# Side-chain substitutions in a minibinder against BamD

The target is the outer membrane protein assembly factor BamD from Bacteroidota, possibly a single domain of it.

Target sequence: MQRYPTSTHNDECKAKTLELQEKLVEKSYLSARLYYDLKEYRAATVSLANSLKEYPETKYREELMFLKLDALYLLAVNSVPEKKVERYQTTLDEYYSFIEEYPQSKFTKDVNRIFESTTKYLKADPAVKQTENN

Starting minibinder: NQEEKEEKEDMREILEDDQKEDLTDIEIQIRALERALKRLERMRKRKEENGEDDDSSSSSGSPFNLTKAEVKSLIRKSKKLLNLDRQEQELKSQ

The predicted pose of the binder on its target:
């Protein structure tokens, strides 16, 4: 009577699948980092959001969430006045998401500066809430 | 100075793209990757001007975690996704 090590084959397939998944996660992270490093903040926010959605348990999650917050903030800073309020509001929403998940982080100092700048802008009077320029 | 001029031009292009209401997220990403390729090519040219051989390129010479080949692959994948999205939109508009 012969026994086959079917569990050994299944373990090998699982290990190769995990290795491939880790490579895809890393590639997703590096692609998003590329946009951020190039100061392509709109492209970066898209790529960072997609990476976090596709790989929610990525080992890069804390950094990806910080980069997304910073990219949203810098996009708002660089926006024309007509786009600033909406983009700063998105930044504020992302700030609360970050601190809820990471109330203590190596990024906390930078995150708090983003919050202070964002809320200062949003509290500024309607002079910055101009209608869209057509 | 030359590098500063190139960065200002890149930023101008980025701001112009952001103001184009008809660009999709995929198109914005493709344009960002094309700018990245131009920057990598400028860095290669500066290495040649310094007398460094292209074949002697080291892994430490890139300011990005991705190589030129990897950036090109991302452009191809992004363009393929754009084509599929456009085909789907055409079918839905019938």
């Amino acid at each position: 009577m012969q026994r086959y090590p079917t569990s050994t084959h299944n373990d090998e397939c699982k290990a190769k699948t995990l290795e491939l998944q880790e490579k895809l996660v890393e590639k997703s992270y590096l692609s998003a980092r590329l946009y951020y490093d190039l100061k392509e903040y709109r492209a970066a926010t898209v790529s960072l959001a997609n990476s976090l959605k596709e790989y929610p348990e990525t080992k890069y999650r804390e950094e990806l969430m910080f980069l997304k917050l910073d990219a949203l903030y810098l996009l708002a800073v660089n926006s024309v006045p007509e786009k600033k309020v909406e983009r700063y509001q998105t930044t504020l929403d992302e700030y609360y998401s970050f601190i809820e998940e990471y109330p203590q982080s190596k990024f906390t100092k930078d995150v708090n500066r983003i919050f202070e700048s964002t809320t200062k802008y949003l509290k500024a009077d309607p002079a910055v809430k101009q209608t869209e320029n057509n | 100075n030359q590098e500063e001029k190139e960065e200002k031009e890149d930023m101008r292009e980025i701001l112009e793209d952001d103001q184009k209401e008809d660009l999709t997220d995929i198109e914005i990403q493709i344009r960002a990757l094309e700018r990245a390729l131009k920057r990598l090519e400028r860095m290669r040219k500066r290495k040649e001007e310094n007398g460094e051989d292209d074949d002697s390129s080291s892994s430490s010479g890139s300011p990005f975690n991705l190589t030129k080949a990897e950036v090109k692959s991302l452009i191809r994948k992004s363009k393929k996704l754009l084509n599929l999205d456009r085909q789907e939109q055409e079918l839905k508009s019938q």

Nothing here has been tested in the laboratory: all structures and all effects on binding are computed predictions.

## 1. M11F

The first mutant carries M11F in helix 1 of the binder, where the methionine only grazes target K39. Compared with the starting design, which is the initial reference, the mutation is predicted to be very harmful. No reliable binding arrangement emerges. A rigid ring may fit poorly where a flexible chain sat, although so light a contact hardly explains the size of the loss.

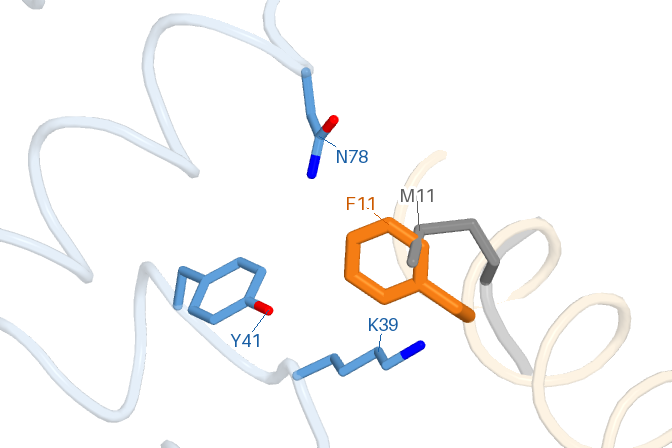
M11F overlaid on the reference pose, with the old side chain in gray, the new one in orange, and target K39, Y41 and N78 in blue. The close-ups each come from a single predicted structure, whose polar contacts are dashed; only those that persist from model to model count as bonds in the text.

## 2. D18W, R39W and S73M

This mutant combines D18W in helix 1, R39W in helix 2 and S73M in helix 3. Binder D18 forms salt bridges with target R42 and R87, binder R39 brushes target L38, and binder S73 has no lasting contact. The combination is predicted to be severely harmful, and the binder's position becomes uncertain. Removing an acid from beside the target's arginines is a plausible cause, but the mutations cannot be judged separately.

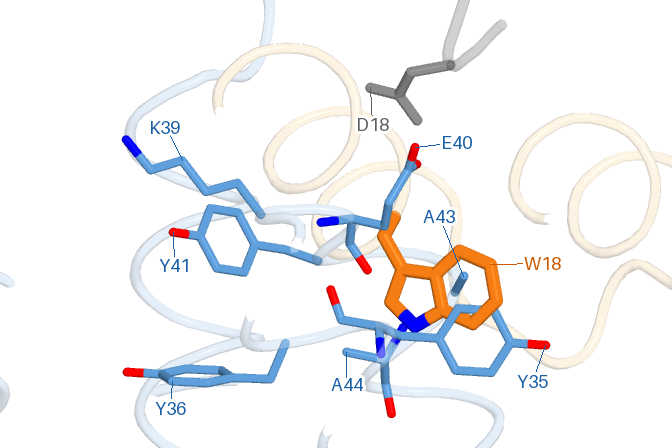
D18W superposed on the reference pose, with target residues including Y35, K39, E40 and Y41.

## 3. D18E, I28Q and V71W

D18E lengthens the acid that pairs with target R42 and R87. I28Q makes a helix 2 residue polar where it rests against target R42 and A43, and V71W enlarges a helix 3 residue with no persistent target contact. Together they are predicted to be highly harmful. The complex is too uncertain to assign contacts; altered salt-bridge geometry, lost nonpolar packing or crowding by tryptophan could each contribute.

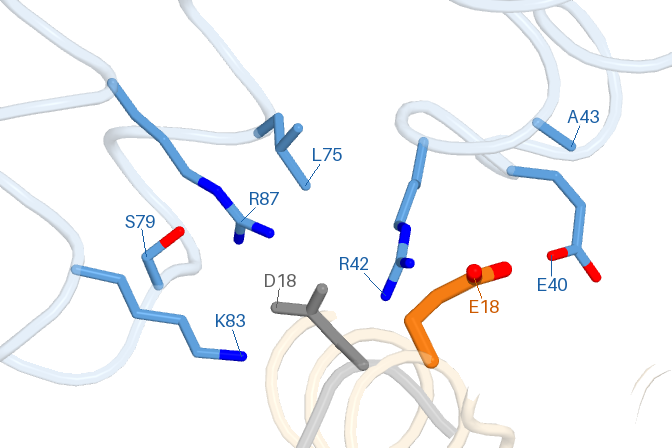
D18E in the reference pose, with target residues including R42, K83 and R87.

## 4. L66R

L66R puts a positive charge in a binder loop, replacing a leucine that makes no regular contact with BamD. This change is predicted to be very harmful, leaving no well-defined complex. Interface contacts do not account for the result, though the leucine may help to stabilize the binder's own fold.

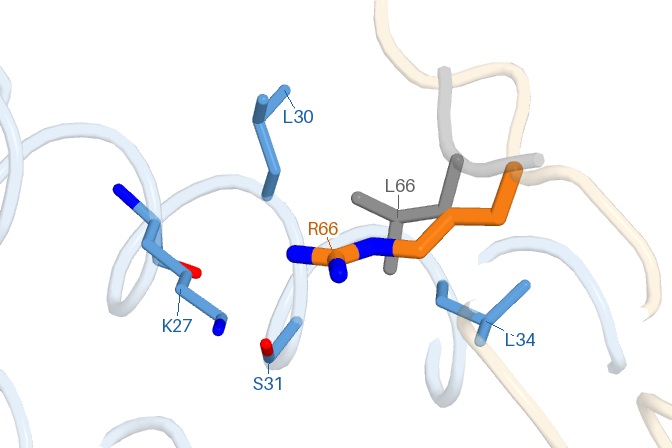
L66R overlaid on the reference pose, with target K27, L30, S31 and L34.

## 5. A36F

In helix 2, A36F substitutes a large aromatic group for the methyl that lies against target L38. The mutation is predicted to be strongly harmful. The binder adopts a different pose, in which its F36 has no consistent partner on the target. The space beside target L38 probably cannot take the ring in the original arrangement.

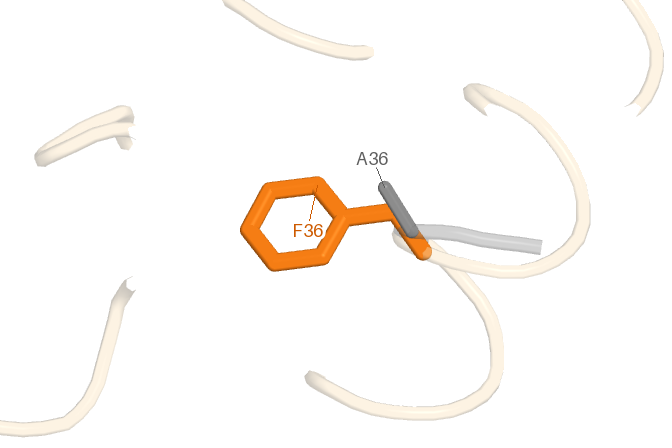
A36F with the reference binder laid onto the mutant's pose and no target residue near enough to draw.

## 6. E21I

Binder E21, in the loop between helices 1 and 2, forms a salt bridge with target K83. Replacing it with a branched hydrocarbon, E21I, is predicted to be very harmful. The binder docks differently, and its I21 only skims target Y35. Isoleucine cannot pair with a lysine's charge, so the result suggests that the salt bridge helps to position the loop.

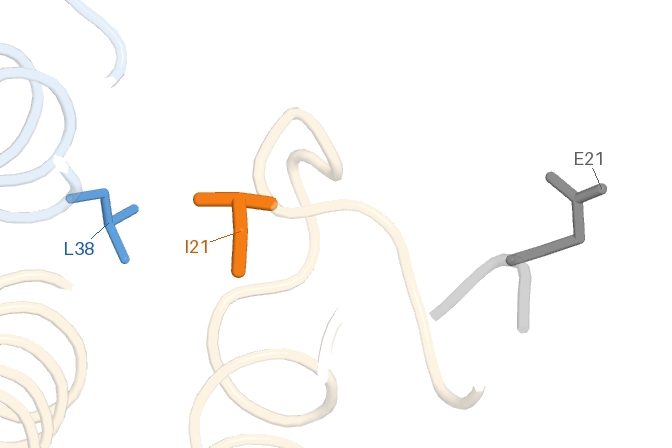
E21I and target L38, with the reference binder laid onto the mutant's pose.

## 7. R35L

R35L replaces the helix 2 arginine that forms a salt bridge with target E40. Although leucine suits a helix well, it is predicted to be severely harmful here, and the binder can no longer be placed reliably. The likely reason is that the target's carboxylate loses its positive partner.

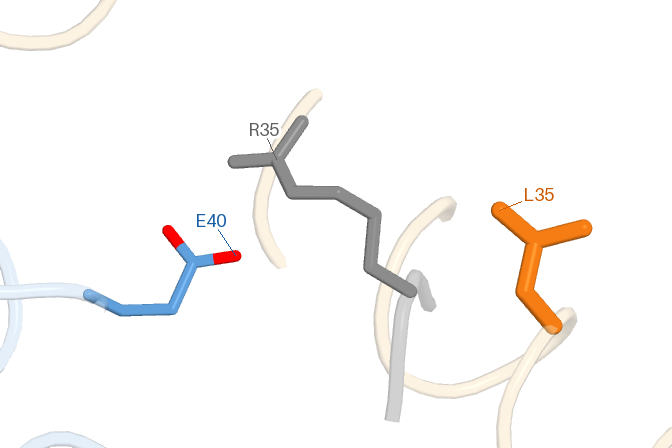
R35L and target E40, shown in the reference pose.

## 8. D17H, E21Y and L74H

D17H alters a helix 1 residue in slight contact with target R42, E21Y removes the loop acid paired with target K83, and L74H changes a helix 3 leucine with no stable target contact. The set is predicted to be highly harmful, so the starting design remains the reference. No dependable pose is found. Loss of the salt bridge would agree with E21I, but either histidine may add to the damage.

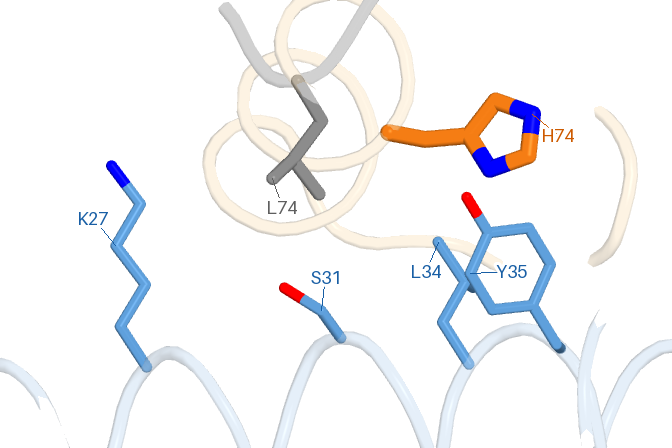
L74H superposed on the reference pose, with target K27, S31, L34 and Y35.

## 9. K8A

K8A shortens a helix 1 lysine that has no sustained contact with BamD. The mutation is predicted to be helpful, and this mutant becomes the reference. The alanine does not engage the target either, so direct contacts offer no explanation. Alanine favors helical structure and may steady helix 1; removing a positive charge could also matter.

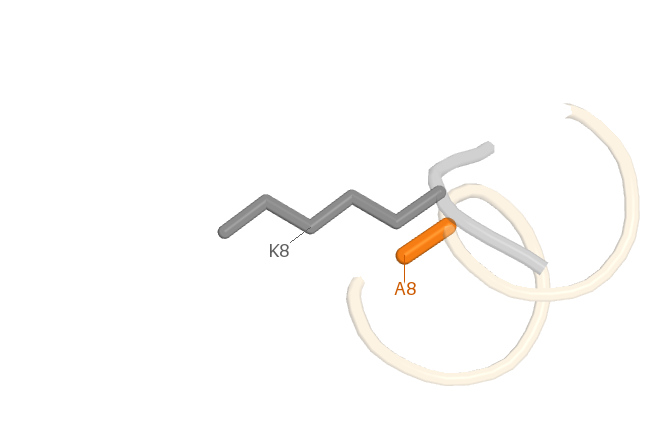
K8A, with no target residue close enough to be shown.

## 10. D18Y, L33I and L74M

D18Y, L33I and L74M are added to the K8A background. In this reference, binder D18 hydrogen-bonds through its backbone to target R42 and R87 and lies against target L75. Binder L33, in helix 2, rests on target Y35, while binder L74 grazes target S31 and L34. The mutations are jointly predicted to be very harmful, with no clear docking arrangement. A bulky ring at position 18 or a beta-branched residue in helix 2 might be responsible, but neither is tested alone.

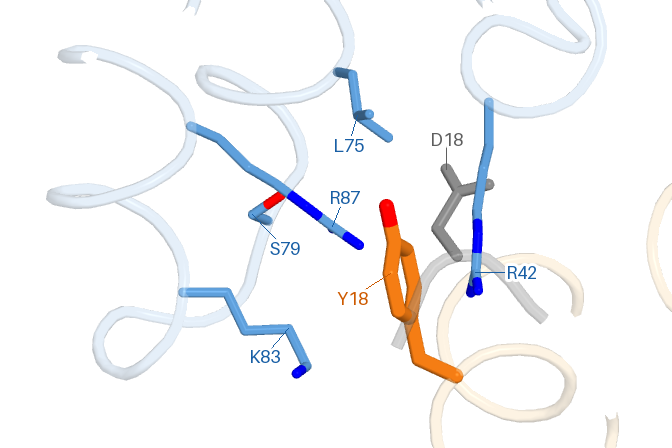
D18Y in the reference pose, with target R42, L75, S79, K83 and R87.

## 11. Q19R

Q19R lengthens and charges a helix 1 residue. The original glutamine hydrogen-bonds to the backbone of target V80 and sits against target V80 and K83. The mutation is predicted to be harmful, though less so than the earlier losses, and the reference is unchanged.

Binder R19 stays against target V80 and gains a salt bridge with target E82, but the glutamine's hydrogen bond disappears and the pose shifts. Binder D18 trades its backbone hydrogen bond to target R87 for a salt bridge, gains hydrogen bonds with target V80 and K83, and leaves target L75. Binder L15 also separates from target N78. The new polar contacts apparently fail to repay what the rearrangement costs.

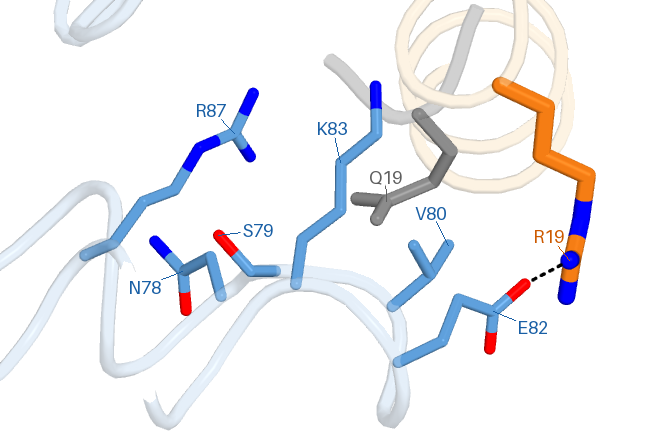
Q19R with target N78, S79, V80, E82, K83 and R87.

## 12. R35H

R35H places histidine at the helix 2 position that pairs with target E40. The substitution is predicted to be strongly harmful and yields no trustworthy complex. Histidine is polar, but it is shorter than arginine and mostly uncharged at neutral pH. Taken with R35L, this suggests that the site needs positive charge, long reach or both.

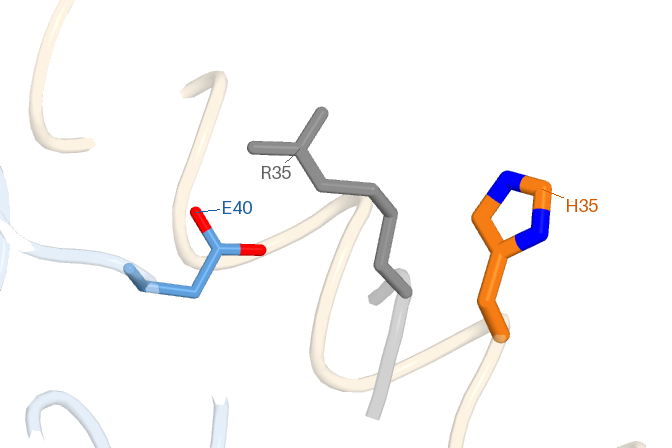
R35H overlaid on the reference pose beside target E40.

## 13. E21Q, R39Q and N65F

E21Q neutralizes the binder's partner for target K83, R39Q shortens a helix 2 residue that lightly meets target L38, and N65F adds a ring at a loop position without a regular target contact. This trio is predicted to be very harmful, and the binding mode is unresolved. Glutamine keeps roughly the shape of glutamate, so the result fits a need for charge at position 21, although the accompanying mutations prevent a firm conclusion.

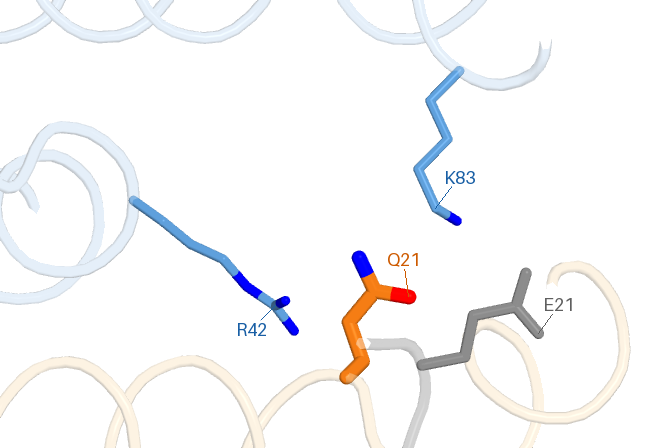
E21Q with target R42 and K83, shown in the reference pose.

## 14. A36R

A36R introduces a long, charged side chain in helix 2, where the alanine of the current reference makes only marginal contact with target L38. Arginine is predicted to be highly harmful at this site. The binder takes up another pose, with no lasting target contact from its R36. Because phenylalanine and arginine differ so much in chemistry, their shared bulk is the likeliest problem.

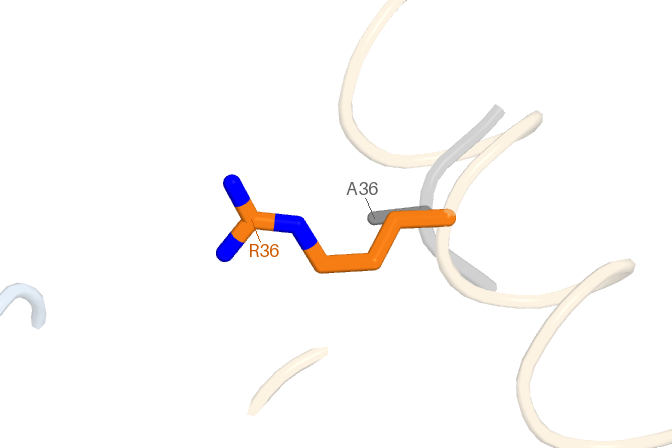
A36R with the reference binder laid onto the mutant's pose and no target residue within drawing range.

## 15. Q29Y

Binder Q29, in helix 2, lies against target Y35 and V46. Its replacement with tyrosine, Q29Y, is predicted to be severely harmful. No convincing pose remains. An aromatic ring can in principle pack well with such neighbors, but here it may be too wide or too rigid for the space that glutamine occupies.

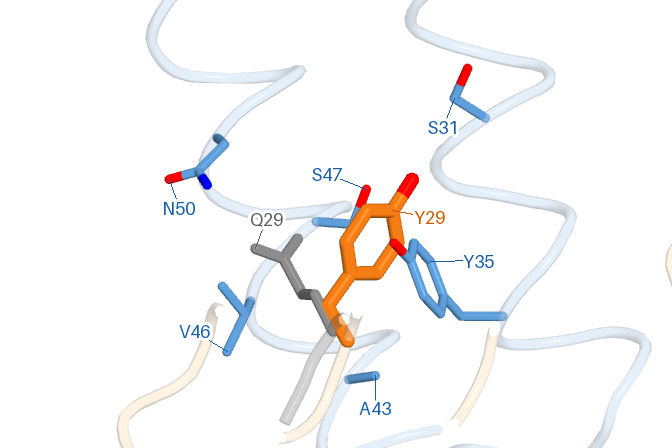
Q29Y superposed on the reference pose, with target residues including Y35, V46, S47 and N50.

## 16. Q19R, T67R and K77E

This mutant joins Q19R to T67R in a loop and K77E in helix 3. Binder Q19 contacts target V80 and K83, whereas binder T67 and K77 have no consistent target partners. The combination is predicted to be helpful, and it becomes the reference, retaining K8A.

Binder R19 again rests on target V80 and pairs with target E82. Binder R67 makes no lasting contact, and binder E77 just reaches target L34. Binder D18 gains a salt bridge with target R87, while binder I14, L15 and D18 lose their packing against target E40, N78 and L75, respectively.

Since Q19R alone produces the same new salt bridges yet is predicted to be harmful, the benefit appears to depend on T67R, K77E or both. Their sparse contacts do not show why, although a changed charge distribution might help helix 3 settle against the target.

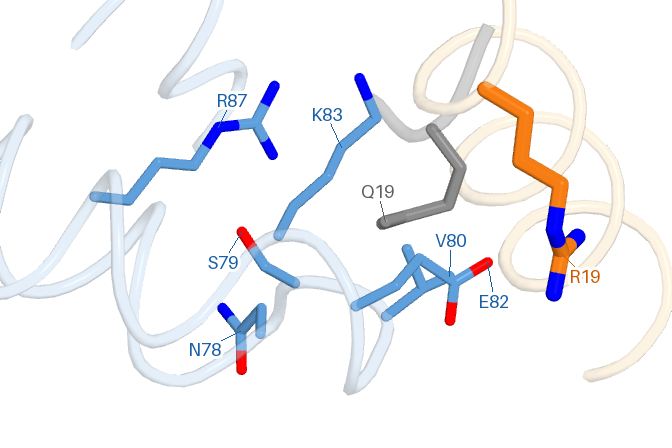
Q19R among target N78, S79, V80, E82, K83 and R87.

## 17. E21I

E21I is now made in the updated reference, where the loop glutamate still pairs with target K83. In this background too, the mutation is predicted to be very harmful, and it is not kept. This time the binder has no reliable placement at all. The salt bridge from binder R19 to target E82 apparently cannot stand in for the one removed.

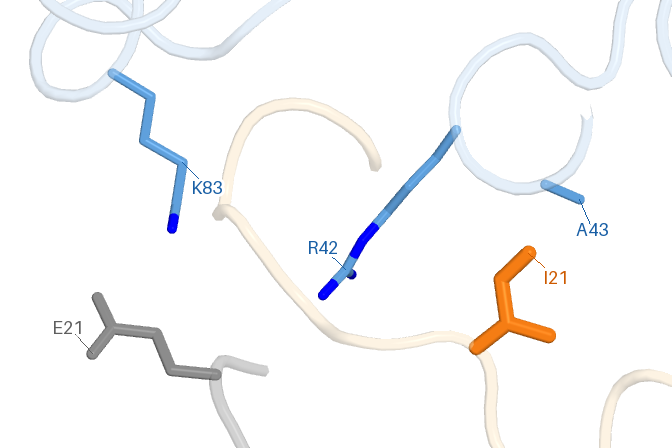
E21I in the reference pose, with target R42, A43 and K83.

## The final design and the preferences of BamD

The best design is mutant 16, which carries K8A, Q19R, T67R and K77E. Together these mutations are predicted to be very helpful relative to the starting design, and the interface is modelled with confidence.

Final minibinder: NQEEKEEAEDMREILEDDRKEDLTDIEIQIRALERALKRLERMRKRKEENGEDDDSSSSSGSPFNLRKAEVKSLIRESKKLLNLDRQEQELKSQ

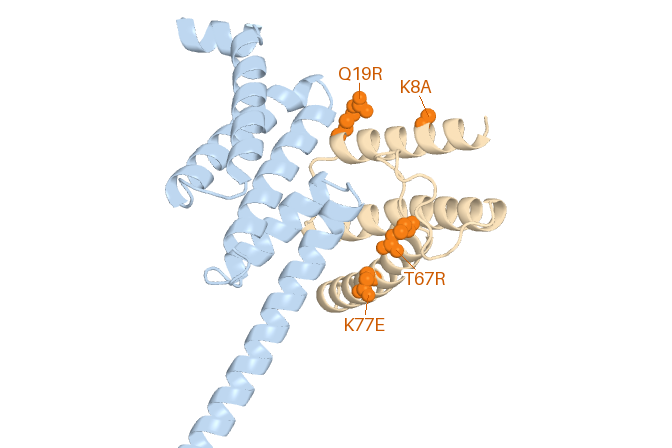
The whole final complex, with the target in pale blue, the binder in pale orange and the side chains that differ from the start as orange spheres.

The predictions favor a closely fitted helix 2. Binder D25 lies against target V46, I28 against target R42 and A43, Q29, A32 and L33 against target Y35, and A36 and L40 against target L38. Helix 3 extends this patch, with binder L81 contacting target S31, L34 and Y35, and binder D85 hydrogen-bonding to that tyrosine. Small or medium, mostly nonpolar side chains appear to suit this surface. The clearest evidence is for keeping alanine at position 36 and preferring glutamine to tyrosine at position 29.

Around this patch, the predictions favor complementary charges. Single mutations support an acid at binder position 21 for target K83 and an arginine at position 35 for target E40. Binder D18 pairs with target R87 and binder R39 with target E40, though both are mutated only in combinations. The backbones of binder D17 and K20 hydrogen-bond to target R42. An arginine at position 19 reaches target E82, but it is favored only in the company of T67R and K77E.

The changes to avoid, according to these predictions, are removing the charge at binder position 21 or 35, adding bulk at 29 or 36, and introducing M11F or L66R despite their minimal contact with the target. The favored design keeps the helix 2 face and its flanking salt bridges intact, and makes its changes at the edge of the interface or beyond it.